A tryptophan on a β-strand, next to a helix that carries both acidic and hydrophobic side chains, is the landmark of this site. The target is a DUF4242 domain-containing protein from Gammaproteobacteria, possibly one domain of it, and the binder is a 116-residue nanobody. Structures and effects on binding are all a prediction model's estimates, and nothing has been measured.

Target sequence: MSYLVMERTFDEPMLDADLARMGERLGPCLQDHSVQWLRSYLSSDRRRMICTFQAPDAEAVRMAYRTAGYPFERVWQAMVLPTDAGLAPPTS

Starting nanobody: QVQLQESGGGLVQAGGSLRLSCVASGRSISEDLMVWFRQAPGKERKFVAAILGGRPSYAESVKGRFTISRDNAKNTVHLQMNSLKPEDTAVYYCHSLSFRGFITYWGKGTQVTVSS

This is the structural model for those sequences.
Amino acid sequence: MSYLVMERTFDEPMLDADLARMGERLGPCLQDHSVQWLRSYLSSDRRRMICTFQAPDAEAVRMAYRTAGYPFERVWQAMVLPTDAGLAPPTS
Amino acid sequence: QVQLQESGGGLVQAGGSLRLSCVASGRSISEDLMVWFRQAPGKERKFVAAILGGRPSYAESVKGRFTISRDNAKNTVHLQMNSLKPEDTAVYYCHSLSFRGFITYWGKGTQVTVSS
Repeated sequence: MSYLVMERTFDEPMLDADLARMGERLGPCLQDHSVQWLRSYLSSDRRRMICTFQAPDAEAVRMAYRTAGYPFERVWQAMVLPTDAGLAPPTS
Repeated sequence: QVQLQESGGGLVQAGGSLRLSCVASGRSISEDLMVWFRQAPGKERKFVAAILGGRPSYAESVKGRFTISRDNAKNTVHLQMNSLKPEDTAVYYCHSLSFRGFITYWGKGTQVTVSS
């Protein structure tokens, strides 16, 4: 499993309704490709987003988005700093 | 395990009102994006309304008629549906999106039937 970063930009602001539609379509595809979403940073104008994942490789992330029909700009492998990388899963 | 349970559906005449409830168990939904979707027979599931924190959003077809609300103390989301029309007839699904892991959950759905 590797840490991945994805960069996205949007022509229109990403509204809560858009997040809902994305969750409905993308959630199953992430699960199907063993992609665990960790965190995203959405810009204040809602036009740029940085998403972070844990996945087998970058292709798993690309395929999940491609299958769901969502575009992306770049996906690249990362290391976590500080290097104490064993972040616990989010608690419910 | 996480469960979402809808209630409040039924048969109602056009112009009437219904109030749907979605009770979550197994985790708190206070930080989730909570969503109502609906699916008419033979059609794709469509967005109806969402709430994040205290901020609602609506599909254009229901604006002014439907109101989504959240009661975090009861771990519940409501959809107040007024001025119902036959085209509102569908199975209504409660859906949650957890931003902790981007995990989604679905309820079983509740039937709403609006007769003319």

Numbering is sequential along each chain, with no antibody scheme applied. At the start, the nanobody's CDR1, CDR2 and framework lie along the target's helix from Asp16 to Glu24, while CDR3 reaches Leu30, Trp37 and Pro90. Each variant makes one mutation in the working design, the best so far, and is compared with it.

The first variant has tyrosine in place of Leu52, a CDR2 residue that grazes the target's Asp16. Predicted binding is about as strong as in the starting design. Tyrosine also just brushes Asp16, so the ring appears to add nothing.

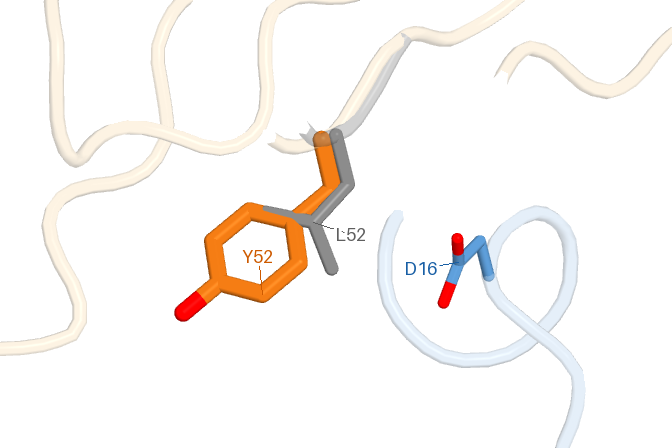
Tyrosine in place of Leu52 near Asp16, with the old side chain gray, the new one orange and target residues blue. These views use one predicted model apiece and draw its polar contacts as dashes; the description keeps to bonds found in a majority of the models.

Threonine in place of Ser57 alters a CDR2 residue in faint contact with the target's Asp16 and Ala17. The mutation seems not to matter for predicted binding. Threonine rests against Ala17, evidently too small a gain to count, and serine stays.

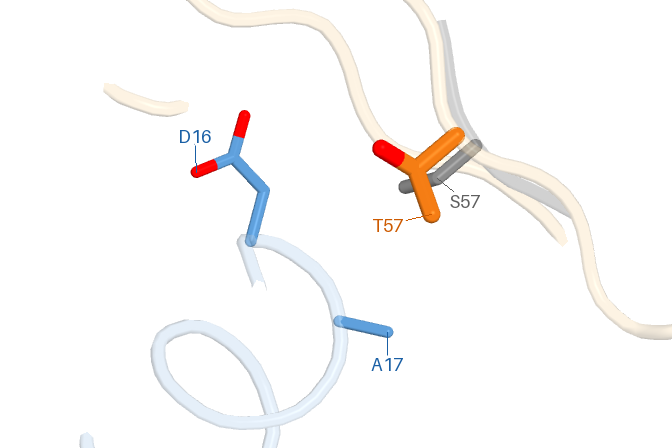
Threonine in place of Ser57, with the target's Asp16 and Ala17.

Glycine in place of Ala50 removes a CDR2 methyl group that has no steady contact with the target. This variant gains a great deal of predicted affinity and becomes the working design. Gly50 only skims the target's Asp16, but the binder's Ser57 now hydrogen-bonds to that aspartate and Phe47 packs against it. Binder His95 meets the target's Ala20, while Val35 and Leu97 ease away from the helix. Losing the methyl probably lets the helix settle into a better position.

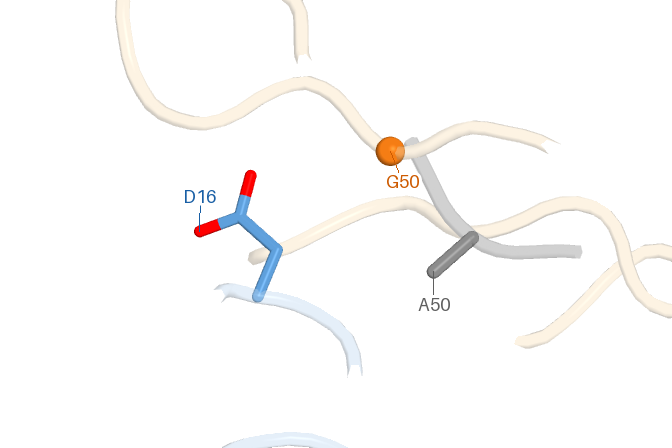
Glycine in place of Ala50, with the target's Asp16.

Next door, histidine goes in place of Ile51, which lightly touches the target's Asp16. Modelled binding is stronger than in the working design, and the mutation is carried forward alongside Gly50. Histidine touches Asp16 just as lightly, so the contacts do not explain the gain.

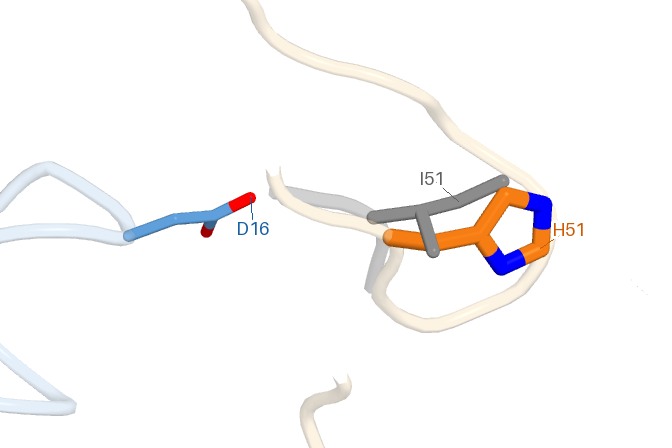
Histidine in place of Ile51, with the target's Asp16.

Phenylalanine in place of Leu33 enlarges a CDR1 side chain that lies against the target's Asp16, Leu19 and Ala20. The mutation seems to hurt predicted binding badly. The ring keeps those partners, but the binder's Thr104 and Trp106 lose their hydrogen bonds to the target's Glu24, which pairs with binder Arg45 instead. The extra bulk may shift the helix out of its seat.

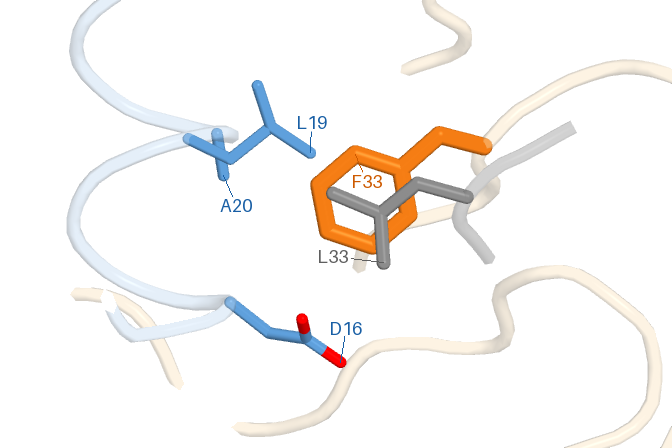
Phenylalanine in place of Leu33, with the target's Asp16, Leu19 and Ala20.

Isoleucine in place of Val35 adds a carbon to a CDR1 residue that just reaches the target's Ala20. The variant loses much of its predicted affinity. Isoleucine presses on the target's Asp16, perhaps crowding the region that Gly50 opens.

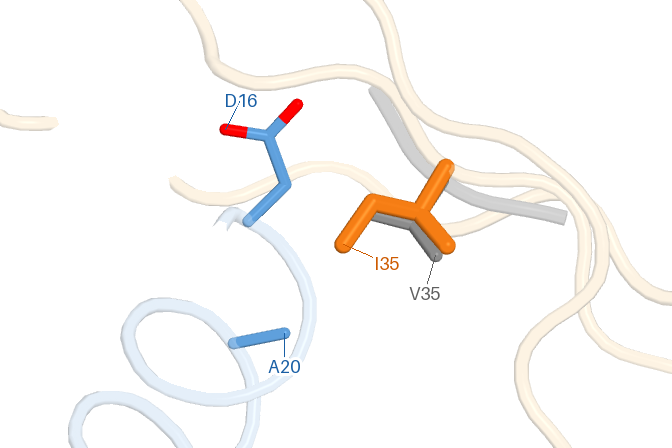
Isoleucine in place of Val35, with the target's Asp16 and Ala20.

Valine in place of Leu33 shortens the side chain covering the target's Asp16, Leu19 and Ala20. Computed binding is weaker than in the working design. Valine no longer reaches Ala20, and around Asp16 the binder gains contacts from Val35 and His51 but loses the one from Phe47. With both a larger and a smaller residue faring worse, leucine looks well sized for this spot.

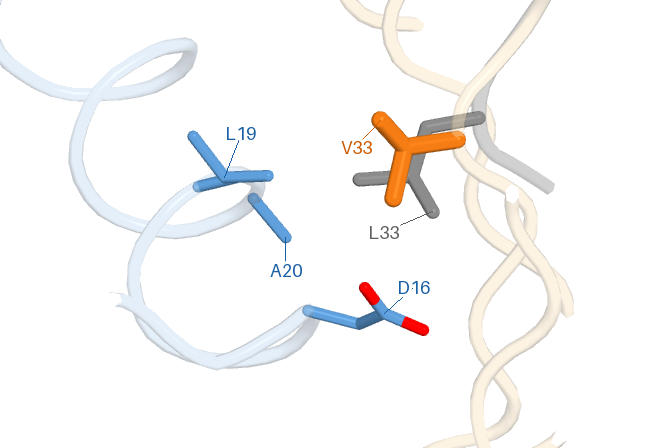
Valine in place of Leu33, with the target's Asp16, Leu19 and Ala20.

Arginine in place of Gly50 puts a long, positive side chain where the binder skims the target's Asp16. The mutation seems to hurt predicted binding severely, and the model cannot place the complex with confidence. A salt bridge might look attractive here, but if even alanine is too large, arginine presumably has no room.

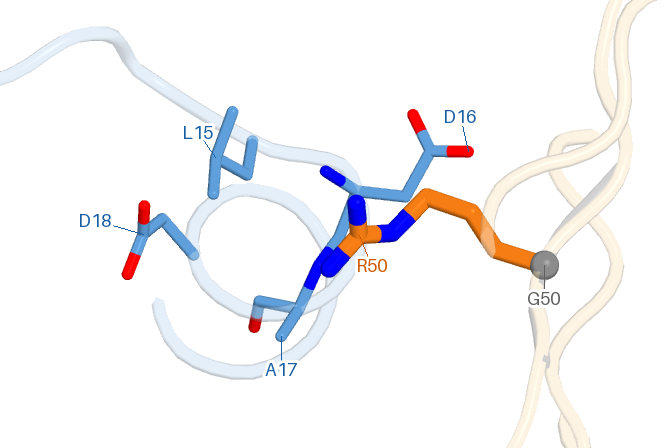
Arginine in place of Gly50, laid onto the working design's pose, with the target's Leu15, Asp16, Ala17 and Asp18.

Phenylalanine goes in place of Leu52, which by now brushes the target's Asp16, Leu19 and Arg46. The variant loses predicted affinity. The ring stays loosely near Asp16 and Arg46 but misses Leu19. Tyrosine was tolerated here in the starting design, so any penalty for a ring may depend on how the helix is seated.

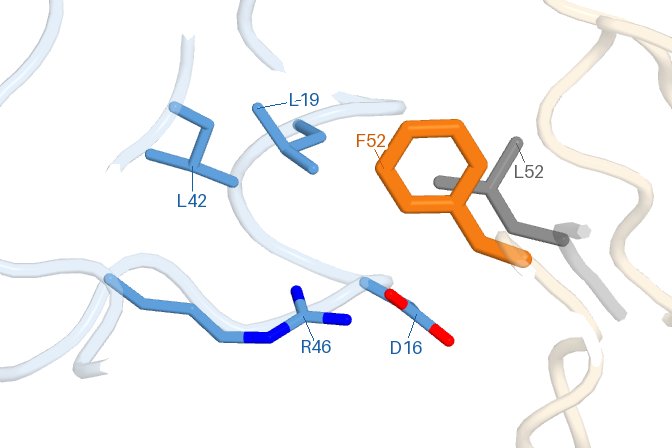
Phenylalanine in place of Leu52, with the target's Asp16, Leu19, Leu42 and Arg46.

Valine in place of His95 changes a CDR3 residue that sits against the target's Ala20 and hydrogen-bonds to Glu24. Binding is predicted to be weaker than in the working design. Valine makes no lasting contact, and the binder's Thr104 also loses its bond to Glu24, which turns to binder Arg45. As in the Phe33 variant, that salt bridge does not appear to repay the lost hydrogen bonds.

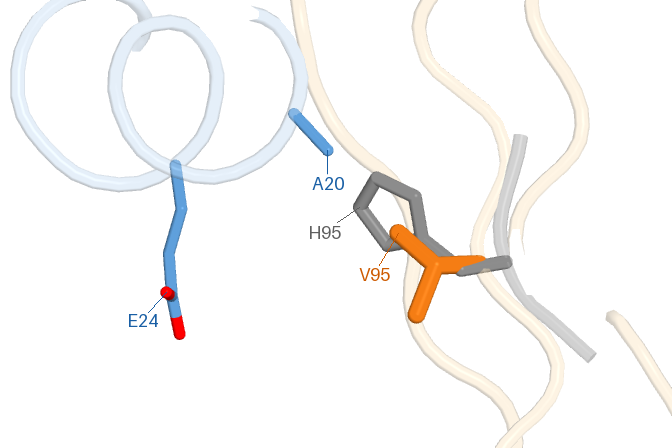
Valine in place of His95, with the target's Ala20 and Glu24.

Methionine in place of Phe102 replaces the CDR3 ring that nestles among the target's Met22, Gly23, Leu26, Leu30 and Trp37. The mutation seems not to matter for modelled binding, and phenylalanine stays. Methionine retains Gly23, Leu30 and Trp37, suggesting that this hydrophobic patch does not require an aromatic partner.

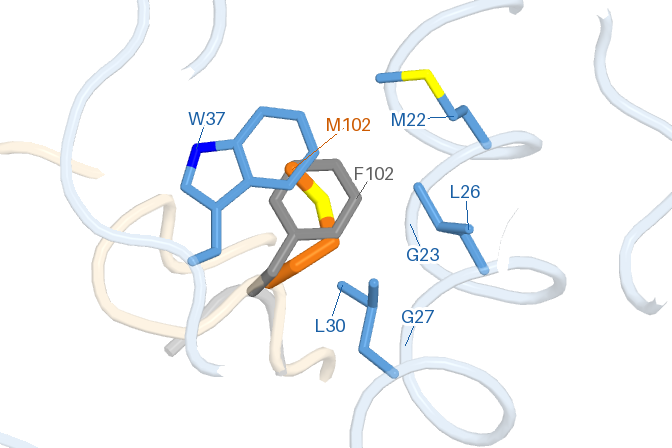
Methionine in place of Phe102, with the target's Met22, Gly23, Leu26, Gly27, Leu30 and Trp37.

Alanine in place of Leu52 trims the side chain that brushes the target's Asp16, Leu19 and Arg46. The variant suffers a large loss of predicted affinity. Alanine has no steady contact with the target. Leucine's light touches hardly account for so large a drop, so its bulk may also support the shape of CDR2.

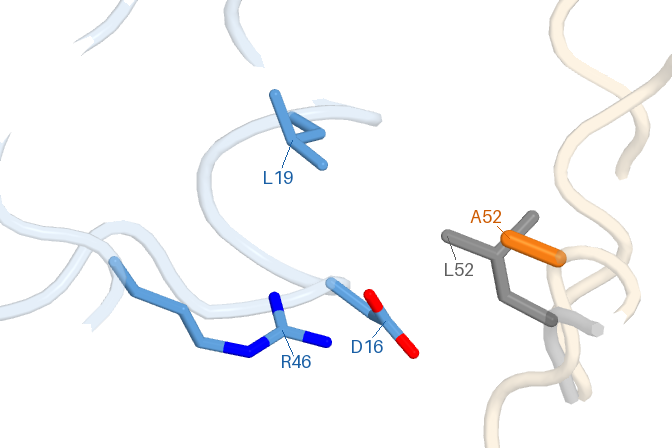
Alanine in place of Leu52, with the target's Asp16, Leu19 and Arg46.

Leucine in place of Phe102 offers a branched side chain where the ring meets the target's Met22, Gly23, Leu26, Leu30 and Trp37. Predicted binding is stronger than in the working design, and Leu102 joins Gly50 and His51. Leucine gives up Met22, keeps the rest and adds Gly27, while the binder's Phe99 gains a backbone hydrogen bond to Trp37. Leucine probably lets the loop sit closer than the ring does, while filling the patch better than methionine.

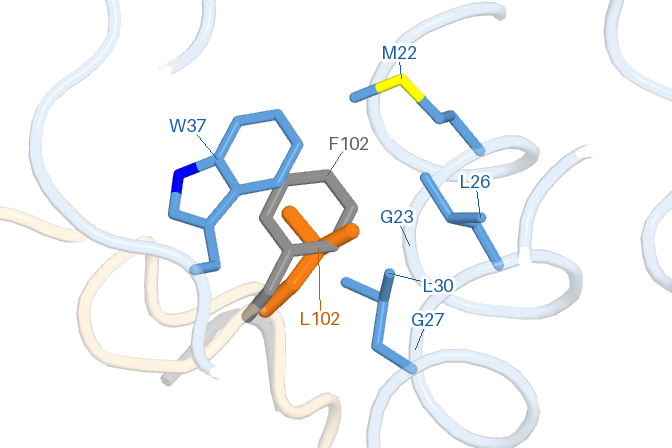
Leucine in place of Phe102, with the target's Met22, Gly23, Leu26, Gly27, Leu30 and Trp37.

Phenylalanine in place of Ser57 replaces the hydroxyl that hydrogen-bonds to the target's Asp16. The mutation seems very damaging to predicted binding, and no reliable arrangement of the complex emerges. A bulky nonpolar ring likely suits this charged spot poorly, and it cannot supply the hydrogen bond.

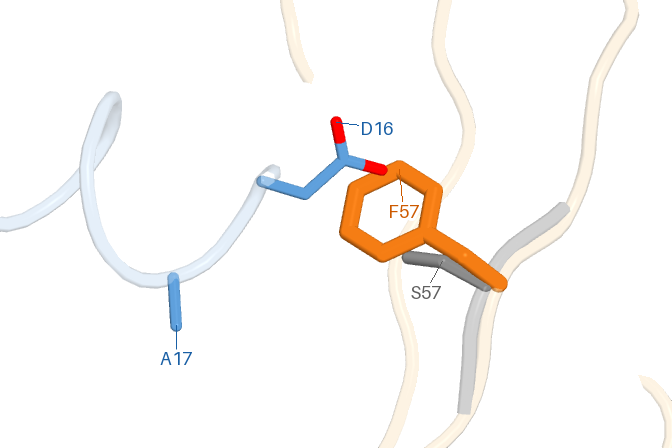
Phenylalanine in place of Ser57, laid onto the working design's pose, with the target's Asp16 and Ala17.

Tyrosine in place of Thr104 enlarges a CDR3 residue that lies on the target's Gly23 and Glu24 and hydrogen-bonds to the latter. The variant loses predicted affinity. Tyrosine keeps the packing and reaches the target's Pro28, but the hydrogen bond goes, and binder Leu97 leaves the target's Leu19. A short, well-placed hydroxyl seems worth more than added surface.

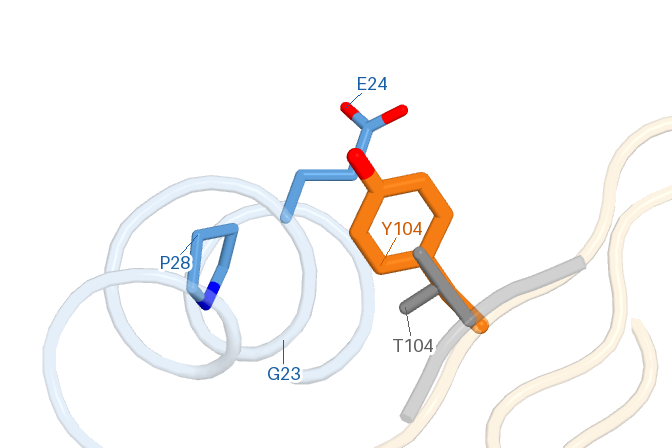
Tyrosine in place of Thr104, with the target's Gly23, Glu24 and Pro28.

Valine goes in place of Gly101, a CDR3 residue in slight contact with the target's Trp37. Computed binding is far weaker than in the working design. Valine finds no steady partner. The binder's Phe99 trades its backbone bond to Trp37 for packing, and Leu97 and Leu102 lose the target's Leu19 and Gly23, respectively. Glycine may allow a turn in the loop that a β-branched residue resists.

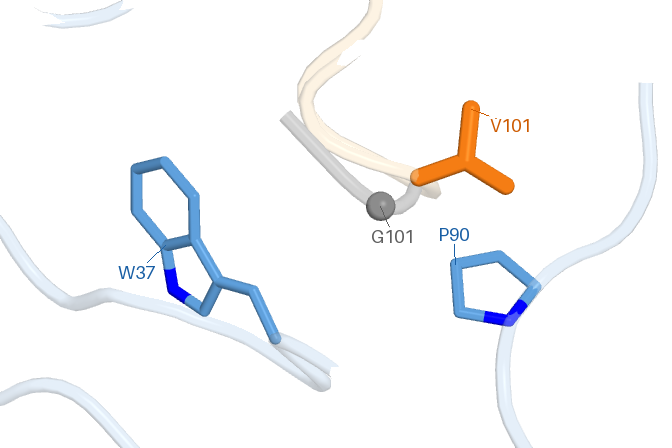
Valine in place of Gly101, with the target's Trp37 and Pro90.

Glutamate in place of Ser57 puts an acid where serine hydrogen-bonds to the target's Asp16. The mutation seems not to matter for predicted binding, so serine stays. Glutamate packs against the target's Leu15 and Asp16, bonds to the Asp16 backbone and forms a salt bridge with Arg46. Repulsion from the nearby Asp16 carboxylate may cancel those gains.

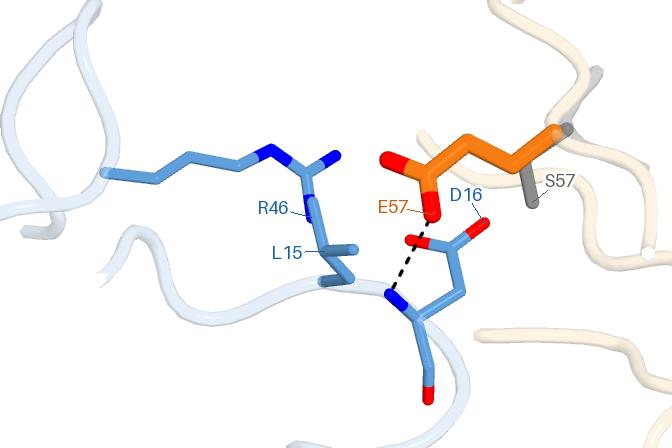
Glutamate in place of Ser57, with the target's Leu15, Asp16 and Arg46.

The best design overall has glycine in place of Ala50, histidine in place of Ile51 and leucine in place of Phe102. It is predicted to bind far better than the start, with a confidently modelled interface.

Final nanobody: QVQLQESGGGLVQAGGSLRLSCVASGRSISEDLMVWFRQAPGKERKFVAGHLGGRPSYAESVKGRFTISRDNAKNTVHLQMNSLKPEDTAVYYCHSLSFRGLITYWGKGTQVTVSS

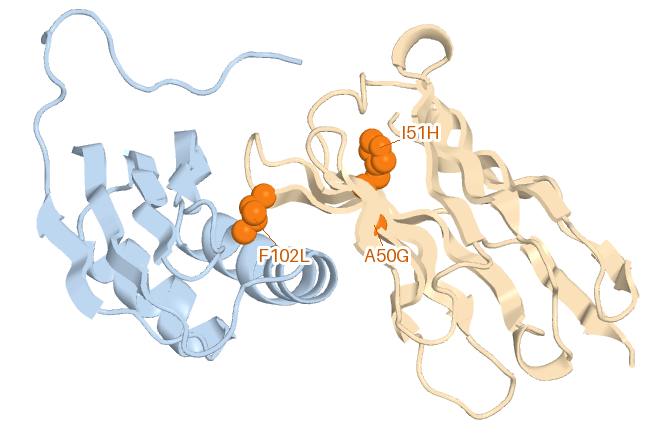
The whole final complex, with the target pale blue, the binder pale orange and the side chains that differ from the start as orange spheres.

The predictions favor a binder that leaves room for the target's helix and meets its acids with hydrogen bonds. Around the target's Asp16, Leu19 and Ala20, that means glycine at binder position 50, valine at 35, leucine at 33 and 52, and a polar residue such as serine at 57. Histidine is favored at 51 for reasons that remain unclear, and the framework's Phe37 and Phe47 add packing. The target's Glu24 is best served by the binder's His95, Thr104 and Trp106. The patch from the target's Gly23 to Leu30 and Trp37 prefers a compact hydrophobic residue, leucine, at 102, with Gly101 beside it and Phe99 making a backbone bond to Trp37.

The predictions argue against added bulk at 33, 35, 50, 101 or 104, shrinking 33 or 52, a nonpolar ring at 57, and giving up hydrogen bonds to Glu24. None of the variants that gain a salt bridge improves predicted binding, so close fit appears to matter more here than added charge pairing.